# A minibinder on the helical face of KdpE

The surface covered by this binder was a largely helical patch of KdpE, a transcriptional regulator of the KDP operon in Gammaproteobacteria. Hydrophobic side chains lay there among charged and polar groups, with loops adjoining the helices. Mutants of a 63-residue, three-helix minibinder were ranked in turn, each against the running best. All structures and binding effects described here were inferred by computation, and none was measured.

Target sequence: MATILLIEDEAQIKKFLRISLEAHDYQVLETRLGEQGLAMLVEQQIDLLILDLGLPDMDGQDVIKALRKWSQIPIIVLSVRSSEEEKVQALDAGANDYVTKPFGISELMARVRALLRINDNTVATSSKREVNGLYIDLAEYQVKLDNQLIHLSRKEFELLRLLTEQPGHILTHRYLTQTIWGESFVDETHYLRVLVRQLRHKLGEETIQPRFIETVQGVGYRFKV

Starting binder: MSGQSYREINYRPGLTNADRKRLFRQALADLVREWVAESPGEGAAEARRWQREFEALLEEIAQ

In silico complex, binder last:
């Protein structure tokens, strides 16, 4: 049974989230304060954090930064739809996903399930991955789609590796460009757009209803699960 | 919801999934009533939206 910490100031939303999570057999700890939340994260075994950025005592971004100094548990951010910059900043600080208020309970539950499933599967990373009909051999740099070999360039393979390393997680433009081309290219989003287009083409993706790679407008990309 | 009575639902021995659904639905109704009473103009529509979504999720418990 996974234990979820909920840091949320609005009492009614917090109560609804708690009852929803407990109805799905999660243990829930809750607080309205970021400082208390950080203390609970240190003192107790917590498997996932749900964090509202609009806390009364501190900047929620600083909660993410403080936790990431010592923990890699999944973090879902609850955000008011105020700016793409705020979402990107949270993801760059180490959040794994975001959910915009007002949000659907079923959407949140699906993201919680996905993140907890991935975290359980990362204890011993295999050199081989299979996700959504896509087979990836990391040791041999080999990709098959529906049992057919696909030839990728080194950069295309690196992009696919990053996207499939944490399926369902949003990878920001900054993170992807920095990882693939290095720090001096973090602002060169044009190179990334071209690379994503090339990879989508080789995966046979339709731009209207993509099977694998989802564009998160203004933020980055994720691998669909 | 006062007293956190819904927390005990998962730990009570002898409950069927139908029993769990009924108890969670009752807890939700209490929470909606509290929210509407505290914020009759602003919170009522949101509380009812959350209630509808939670009811849909409750149908998943026995599936």
């Amino acid at each position: 049974m996974a234990t979820i910490l909920l840091i949320e100031d609005e009492a009614q939303i917090k109560k609804f989230l708690r009852i929803s999570l407990e109805a799905h057999d999660y243990q829930v700890l809750e607080t309205r304060l970021g400082e208390q939340g950080l203390a609970m994260l240190v003192e107790q075994q917590i498997d996932l954090l749900i964090l509202d950025l609009g806390l009364p005592d501190m900047d929620g971004q600083d909660v993410i930064k403080a936790l990431r100094k010592w923990s890699q548990i999944p973090i879902i951010v609850l955000s008011v739809r105020s700016s793409e910059e705020e979402k990107v900043q949270a993801l760059d600080a180490g959040a794994n996903d975001y959910v915009t208020k007002p949000f659907g309970i079923s959407e949140l539950m699906a993201r919680v399930r996905a993140l907890l499933r991935i975290n359980d599967n990362t204890v011993a990373t295999s050199s081989k991955r299979e996700v959504n009909g896509l087979y990836i051999d990391l040791a041999e740099y080999q990709v098959k789609l529906d049992n057919q070999l696909i030839h990728l360039s080194r950069k295309e393979f690196e992009l696919l590796r990053l996207l499939t390393e944490q399926p369902g997680h949003i990878l920001t433009h900054r993170y992807l460009t920095q990882t693939i081309w290095g720090e001096s290219f973090v602002d060169e989003t044009h190179y990334l757009r071209v690379l994503v287009r090339q990879l989508r083409h080789k995966l046979g993706e339709e731009t209207i209803q993509p099977r694998f790679i989802e564009t998160v407008q203004g933020v980055g990309y994720r691998f669909k699960v | 919801m006062s007293g956190q009575s819904y927390r005990e639902i998962n730990y009570r021995p002898g409950l069927t999934n139908a029993d769990r659904k009924r108890l969670f639905r009752q807890a939700l109704a209490d929470l909606v009533r509290e929210w509407v009473a505290e914020s009759p103009g602003e919170g009522a529509a949101e509380a009812r939206r959350w209630q509808r979504e939670f009811e849909a999720l409750l149908e998943e418990i026995a599936q």

## The second and third helices

The first swap was Glu53 to Ala, in the binder's third helix, where the glutamate lay against target Gly104 and hydrogen-bonded to the backbone of target Ile105. Predicted binding worsened, and the starting design was retained. The mutant could not be placed reliably on the target, perhaps because a methyl group could not supply that bond.

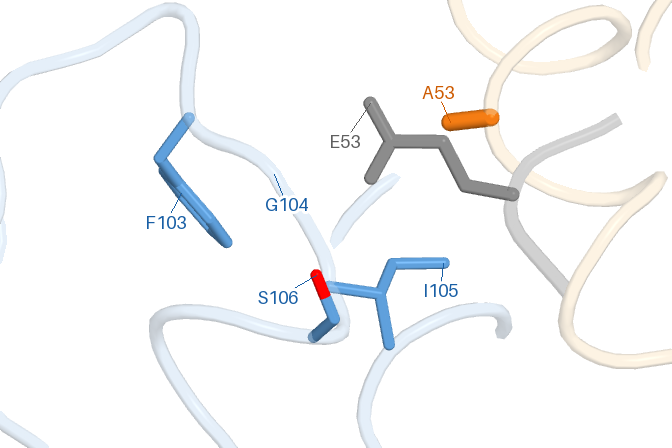
Glu53 to Ala, overlaid on the earlier pose, with the old side chain gray, the new one orange, and target Phe103, Gly104, Ile105 and Ser106 blue. Throughout, dashed lines are the polar contacts of just the one model drawn; some don't hold up in repeat predictions, and the text doesn't count them.

The Phe24 to Tyr mutant altered a second-helix ring that touched target Ile19, Glu22 and Ala23. It was the stronger predicted binder and became the running best. Tyrosine still met target Ile19 and Ala23 and added a hydrogen bond to the Glu22 backbone, while binder Gln4, Ser5 and Tyr6 gained hydrogen bonds to target Arg18 or Glu22. These bonds probably outweighed some packing lost by Tyr6.

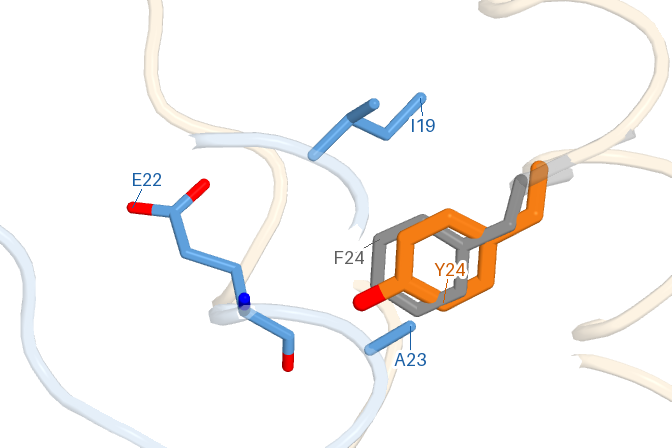
Phe24 to Tyr, beside target Ile19, Glu22 and Ala23.

The third helix was then changed by Leu57 to Glu, where leucine rested on target Ser20, His24 and Met109. What followed was a predicted impairment, and leucine stayed. Glutamate hydrogen-bonded to target His24 and touched Ser106, but this probably did not repay the cost of drawing a charge partly out of water.

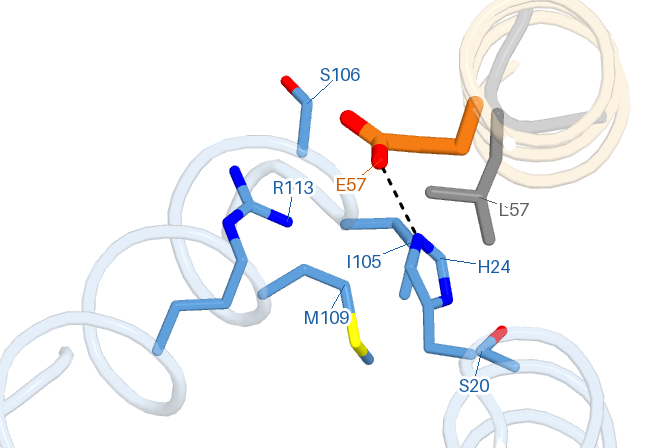
Leu57 to Glu, among target residues including Ser20, His24, Ser106 and Met109.

## The amino-terminal loop

Binder Gln4 hydrogen-bonded through its backbone to target Arg18. For the Gln4 to Leu mutant, computed binding deteriorated sharply, and the swap was dropped. No dependable bound structure emerged. Since leucine offered the same backbone groups, the old contact did not explain the loss.

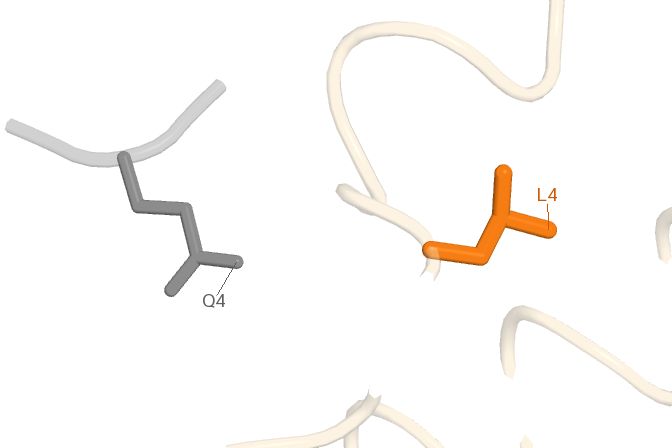
Gln4 to Leu, overlaid on the earlier pose, with no target residue near enough to draw.

Gly3 to His added a side chain where the binder only grazed target Arg18 and Glu30. Modelled engagement remained about steady, so glycine was kept. Histidine leaned on target Arg18, but binder Gln4, Ser5 and Tyr24 lost hydrogen bonds, which may have cancelled any benefit.

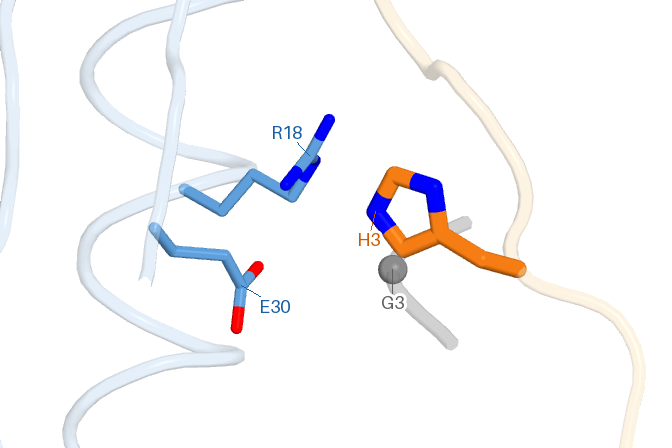
Gly3 to His, near target Arg18 and Glu30, with the old binder overlaid on the new pose.

Introducing Gln4 to Tyr, again at the residue whose backbone bonded to target Arg18, gave no real shift in predicted binding, and glutamine remained. Tyrosine lost that bond and merely brushed target Arg18 and Glu22. The bond therefore seemed dispensable, and the contrast with leucine went unexplained.

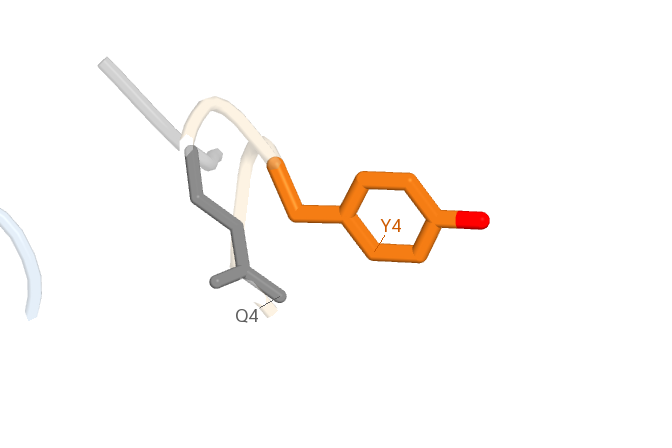
Gln4 to Tyr, with no target residue near enough to draw.

## Around target Glu22 and Asp25

Next came Tyr11 to Arg in the first helix, where tyrosine both lay against target Asp25 and hydrogen-bonded to it. The swap worsened predicted binding and was set aside. Despite its complementary charge, arginine formed no salt bridge with target Asp25 and only skimmed Gln27. Losing the tyrosine contacts, along with hydrogen bonds from binder Gln4, Ser5 and Tyr6, plausibly caused the decline.

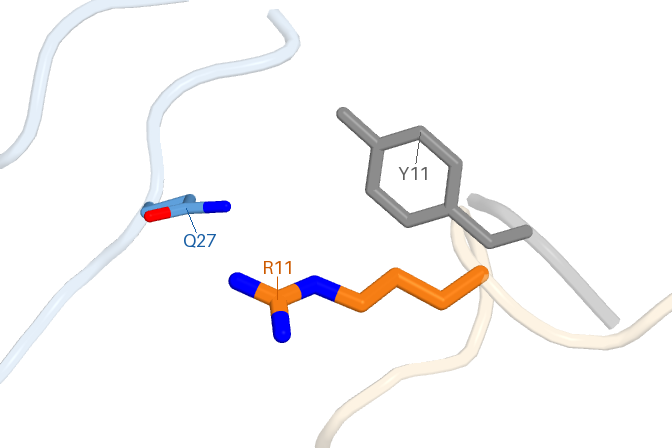
Tyr11 to Arg, near target Gln27, with the old binder overlaid on the new pose.

The Tyr24 to Val mutant removed the side chain that covered target Ile19 and Ala23 and bonded to the Glu22 backbone. It was by far the weaker predicted binder, and tyrosine stayed. Its position on the target was uncertain. Valine was probably too short to fill a space that either aromatic ring had occupied.

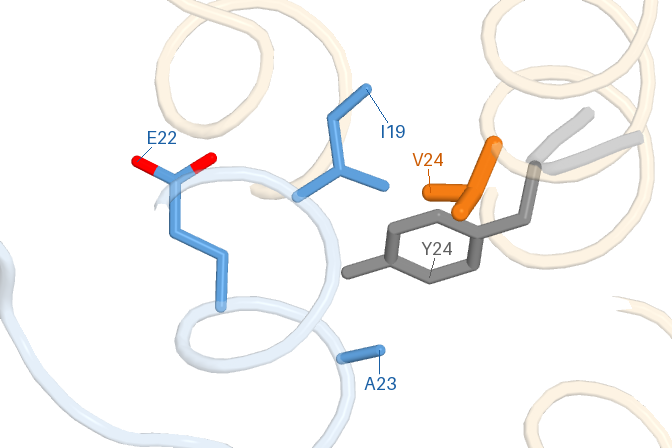
Tyr24 to Val, beside target Ile19, Glu22 and Ala23.

The first helix was changed by Arg7 to Leu. Arginine had formed a salt bridge with target Asp25, touched Glu22 and Gln27, and bonded through its own backbone to Glu22. A predicted enhancement followed, making this mutant the running best. Leucine kept the backbone bond and settled against target Met1, Glu22, Asp25 and Gln27. Nonpolar contact with the methionine and the carbon portions of polar residues was apparently worth more than a salt bridge competing with water.

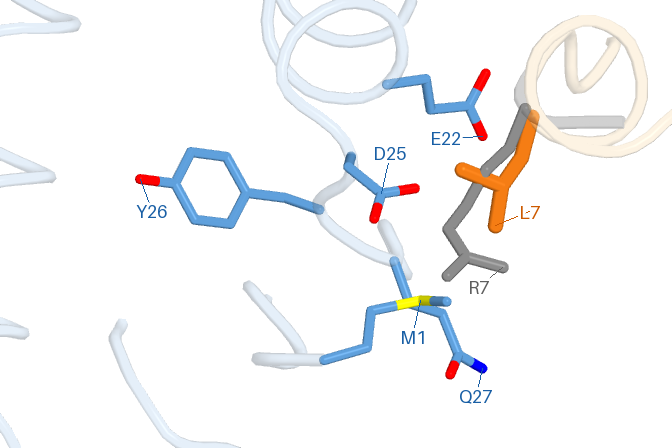
Arg7 to Leu, among target Met1, Glu22, Asp25, Tyr26 and Gln27.

## Along the third helix

Binder Ile61 rested against target Ala23 and His24. For the Ile61 to Thr mutant, predicted binding persisted essentially unchanged, and isoleucine was retained. Threonine kept only the His24 contact, suggesting that this position tolerated a smaller, more polar group.

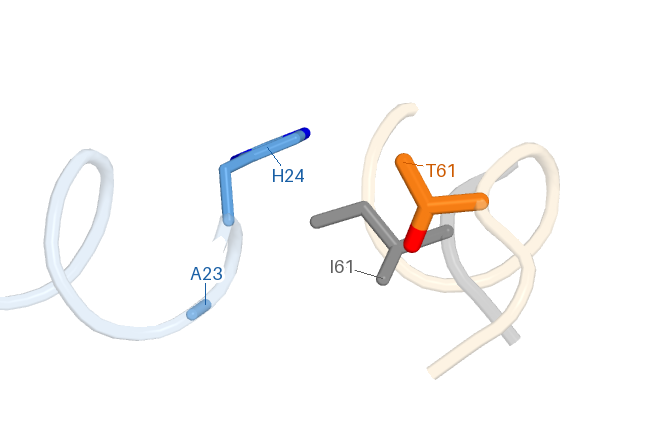
Ile61 to Thr, beside target Ala23 and His24.

Glu53 to Ile replaced the side chain that lay along target Gly104 and Ile105 and bonded to the latter's backbone. Modelled engagement faded steeply, and the swap was discarded. As with alanine, no trustworthy complex was obtained, so greater hydrophobic bulk seemed no substitute for a polar tip.

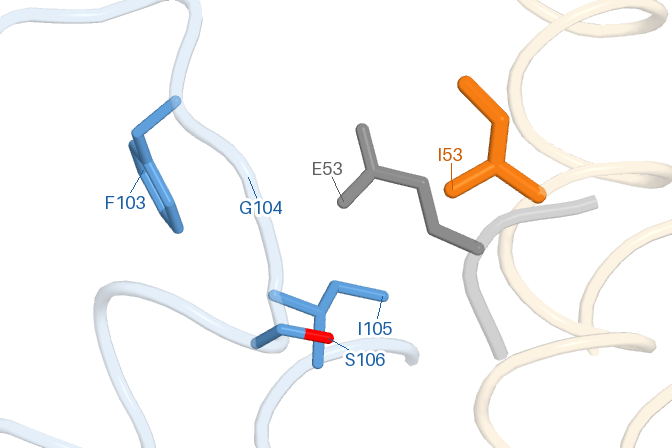
Glu53 to Ile, overlaid on the earlier pose, beside target Phe103 through Ser106.

Introducing Glu53 to Gln, at the same contact with target Gly104 and Ile105, left computed binding about level, and glutamate stayed. Glutamine preserved both the packing and the hydrogen bond, although binder Arg49 lost its bond to the target Phe103 backbone. Together, the swaps at position 53 implied that hydrogen bonding mattered more than negative charge.

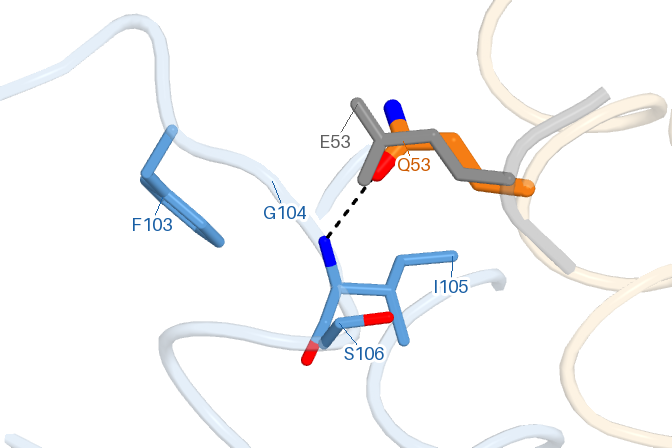
Glu53 to Gln, beside target Phe103 through Ser106.

## From target Phe16 to Asp25

In the second helix, Leu28 to Val shortened a side chain that touched target Phe16. Predicted binding improved, and the swap was carried forward. Valine met target Ile19 instead. The smaller group may have fitted more comfortably, though this exchange of partners did not clearly explain the gain.

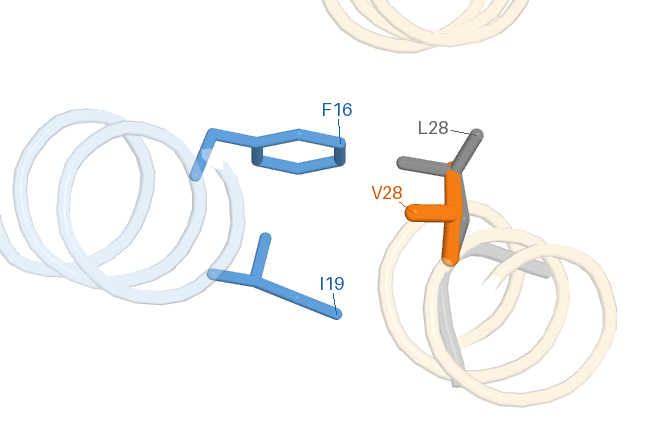
Leu28 to Val, near target Phe16 and Ile19.

The Tyr11 to Arg mutant was built again from this running best, in which tyrosine still touched and hydrogen-bonded to target Asp25. It was the weaker predicted binder and was not kept. Arginine made only glancing contact with target Met1. The same result in both backgrounds suggested that the ring and hydroxyl suited this site better than a flexible positive charge.

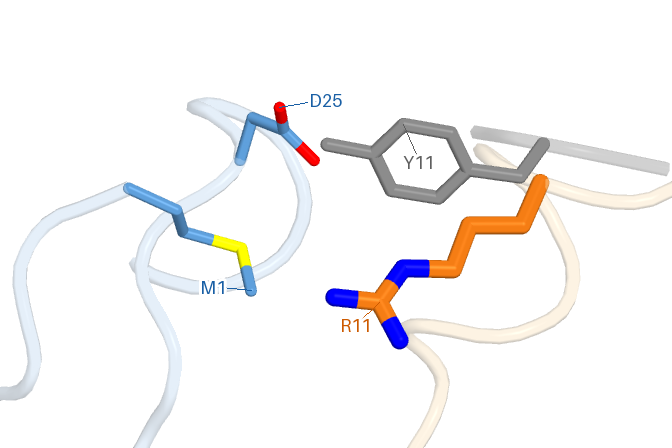
Tyr11 to Arg, near target Met1 and Asp25.

The binder was next changed by Tyr6 to Leu, at a first-helix residue that contacted target Ile19 and bonded through its backbone to Glu22. Computed binding was impaired, so tyrosine remained. Leucine preserved both interactions. Elsewhere, binder Gly3 lost a bond to target Glu30 and binder Leu31 parted from target Ile19, but other packing was gained, leaving no clear cause.

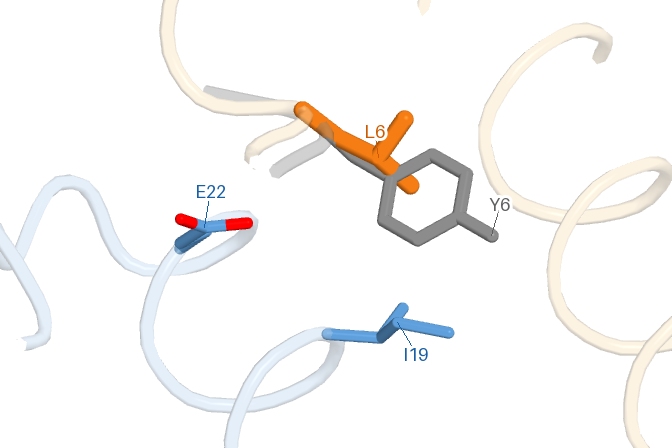
Tyr6 to Leu, beside target Ile19 and Glu22.

Binder Ala62, in the loop beyond the third helix, had no persistent target contact. For the Ala62 to Phe mutant, predicted binding improved, and the swap was kept. The ring scarcely reached target Ala23. Meanwhile, binder Val28 moved from target Ile19 to Phe16, and binder Leu57 gained contact with target Ser106, so the benefit may have been indirect.

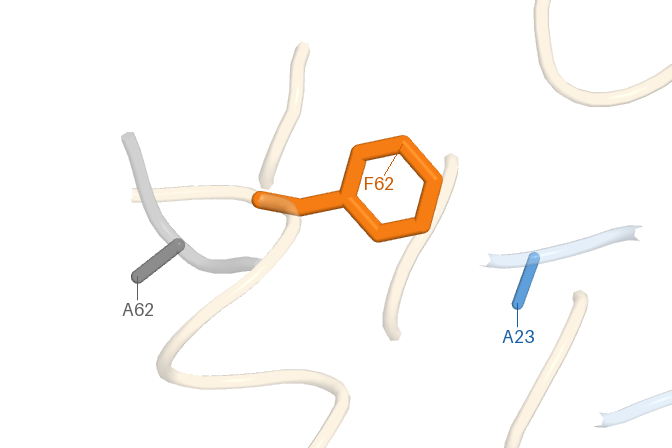
Ala62 to Phe, near target Ala23.

## The interface as a whole

The best design combined Phe24 to Tyr, Arg7 to Leu, Leu28 to Val and Ala62 to Phe, and its predicted binding ranked far above that of the start.

Final binder: MSGQSYLEINYRPGLTNADRKRLYRQAVADLVREWVAESPGEGAAEARRWQREFEALLEEIFQ

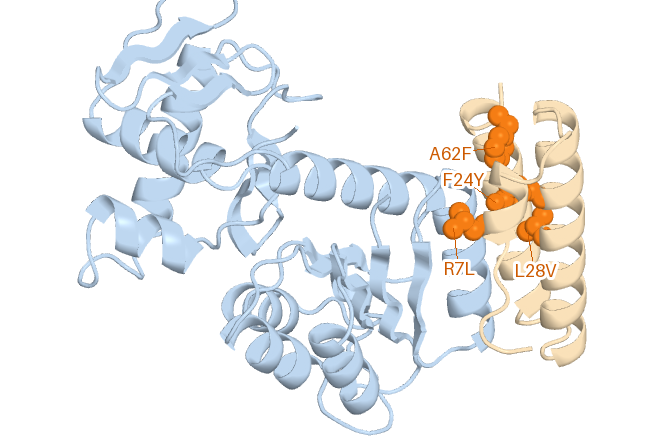
The final complex, with the target pale blue, the binder pale orange, and side chains that differ from the start as orange spheres.

The predictions favored a binder that covered target Phe16, Ile19, Ala23 and Ile105 with nonpolar surface. Binder Leu31, Val32, Trp35, Trp50 and Phe54 supplied much of it, while Glu34, Glu38 and Arg49 made polar links to target Lys15, Gln12 and the Phe103 backbone, respectively. None of these binder positions was varied.

Among those that were, the predictions favored an aromatic ring at 24, preferably tyrosine, although its hydrogen bond was absent from the final model. They also favored tyrosine at 6 and 11, leucine at 7 and 57, valine at 28, phenylalanine at 62, and a hydrogen-bonding glutamate or glutamine at 53. The swaps to avoid, on the same computed evidence, were above all alanine or isoleucine at 53, valine at 24 and leucine at 4, followed by glutamate at 57, arginine at 11 and leucine at 6.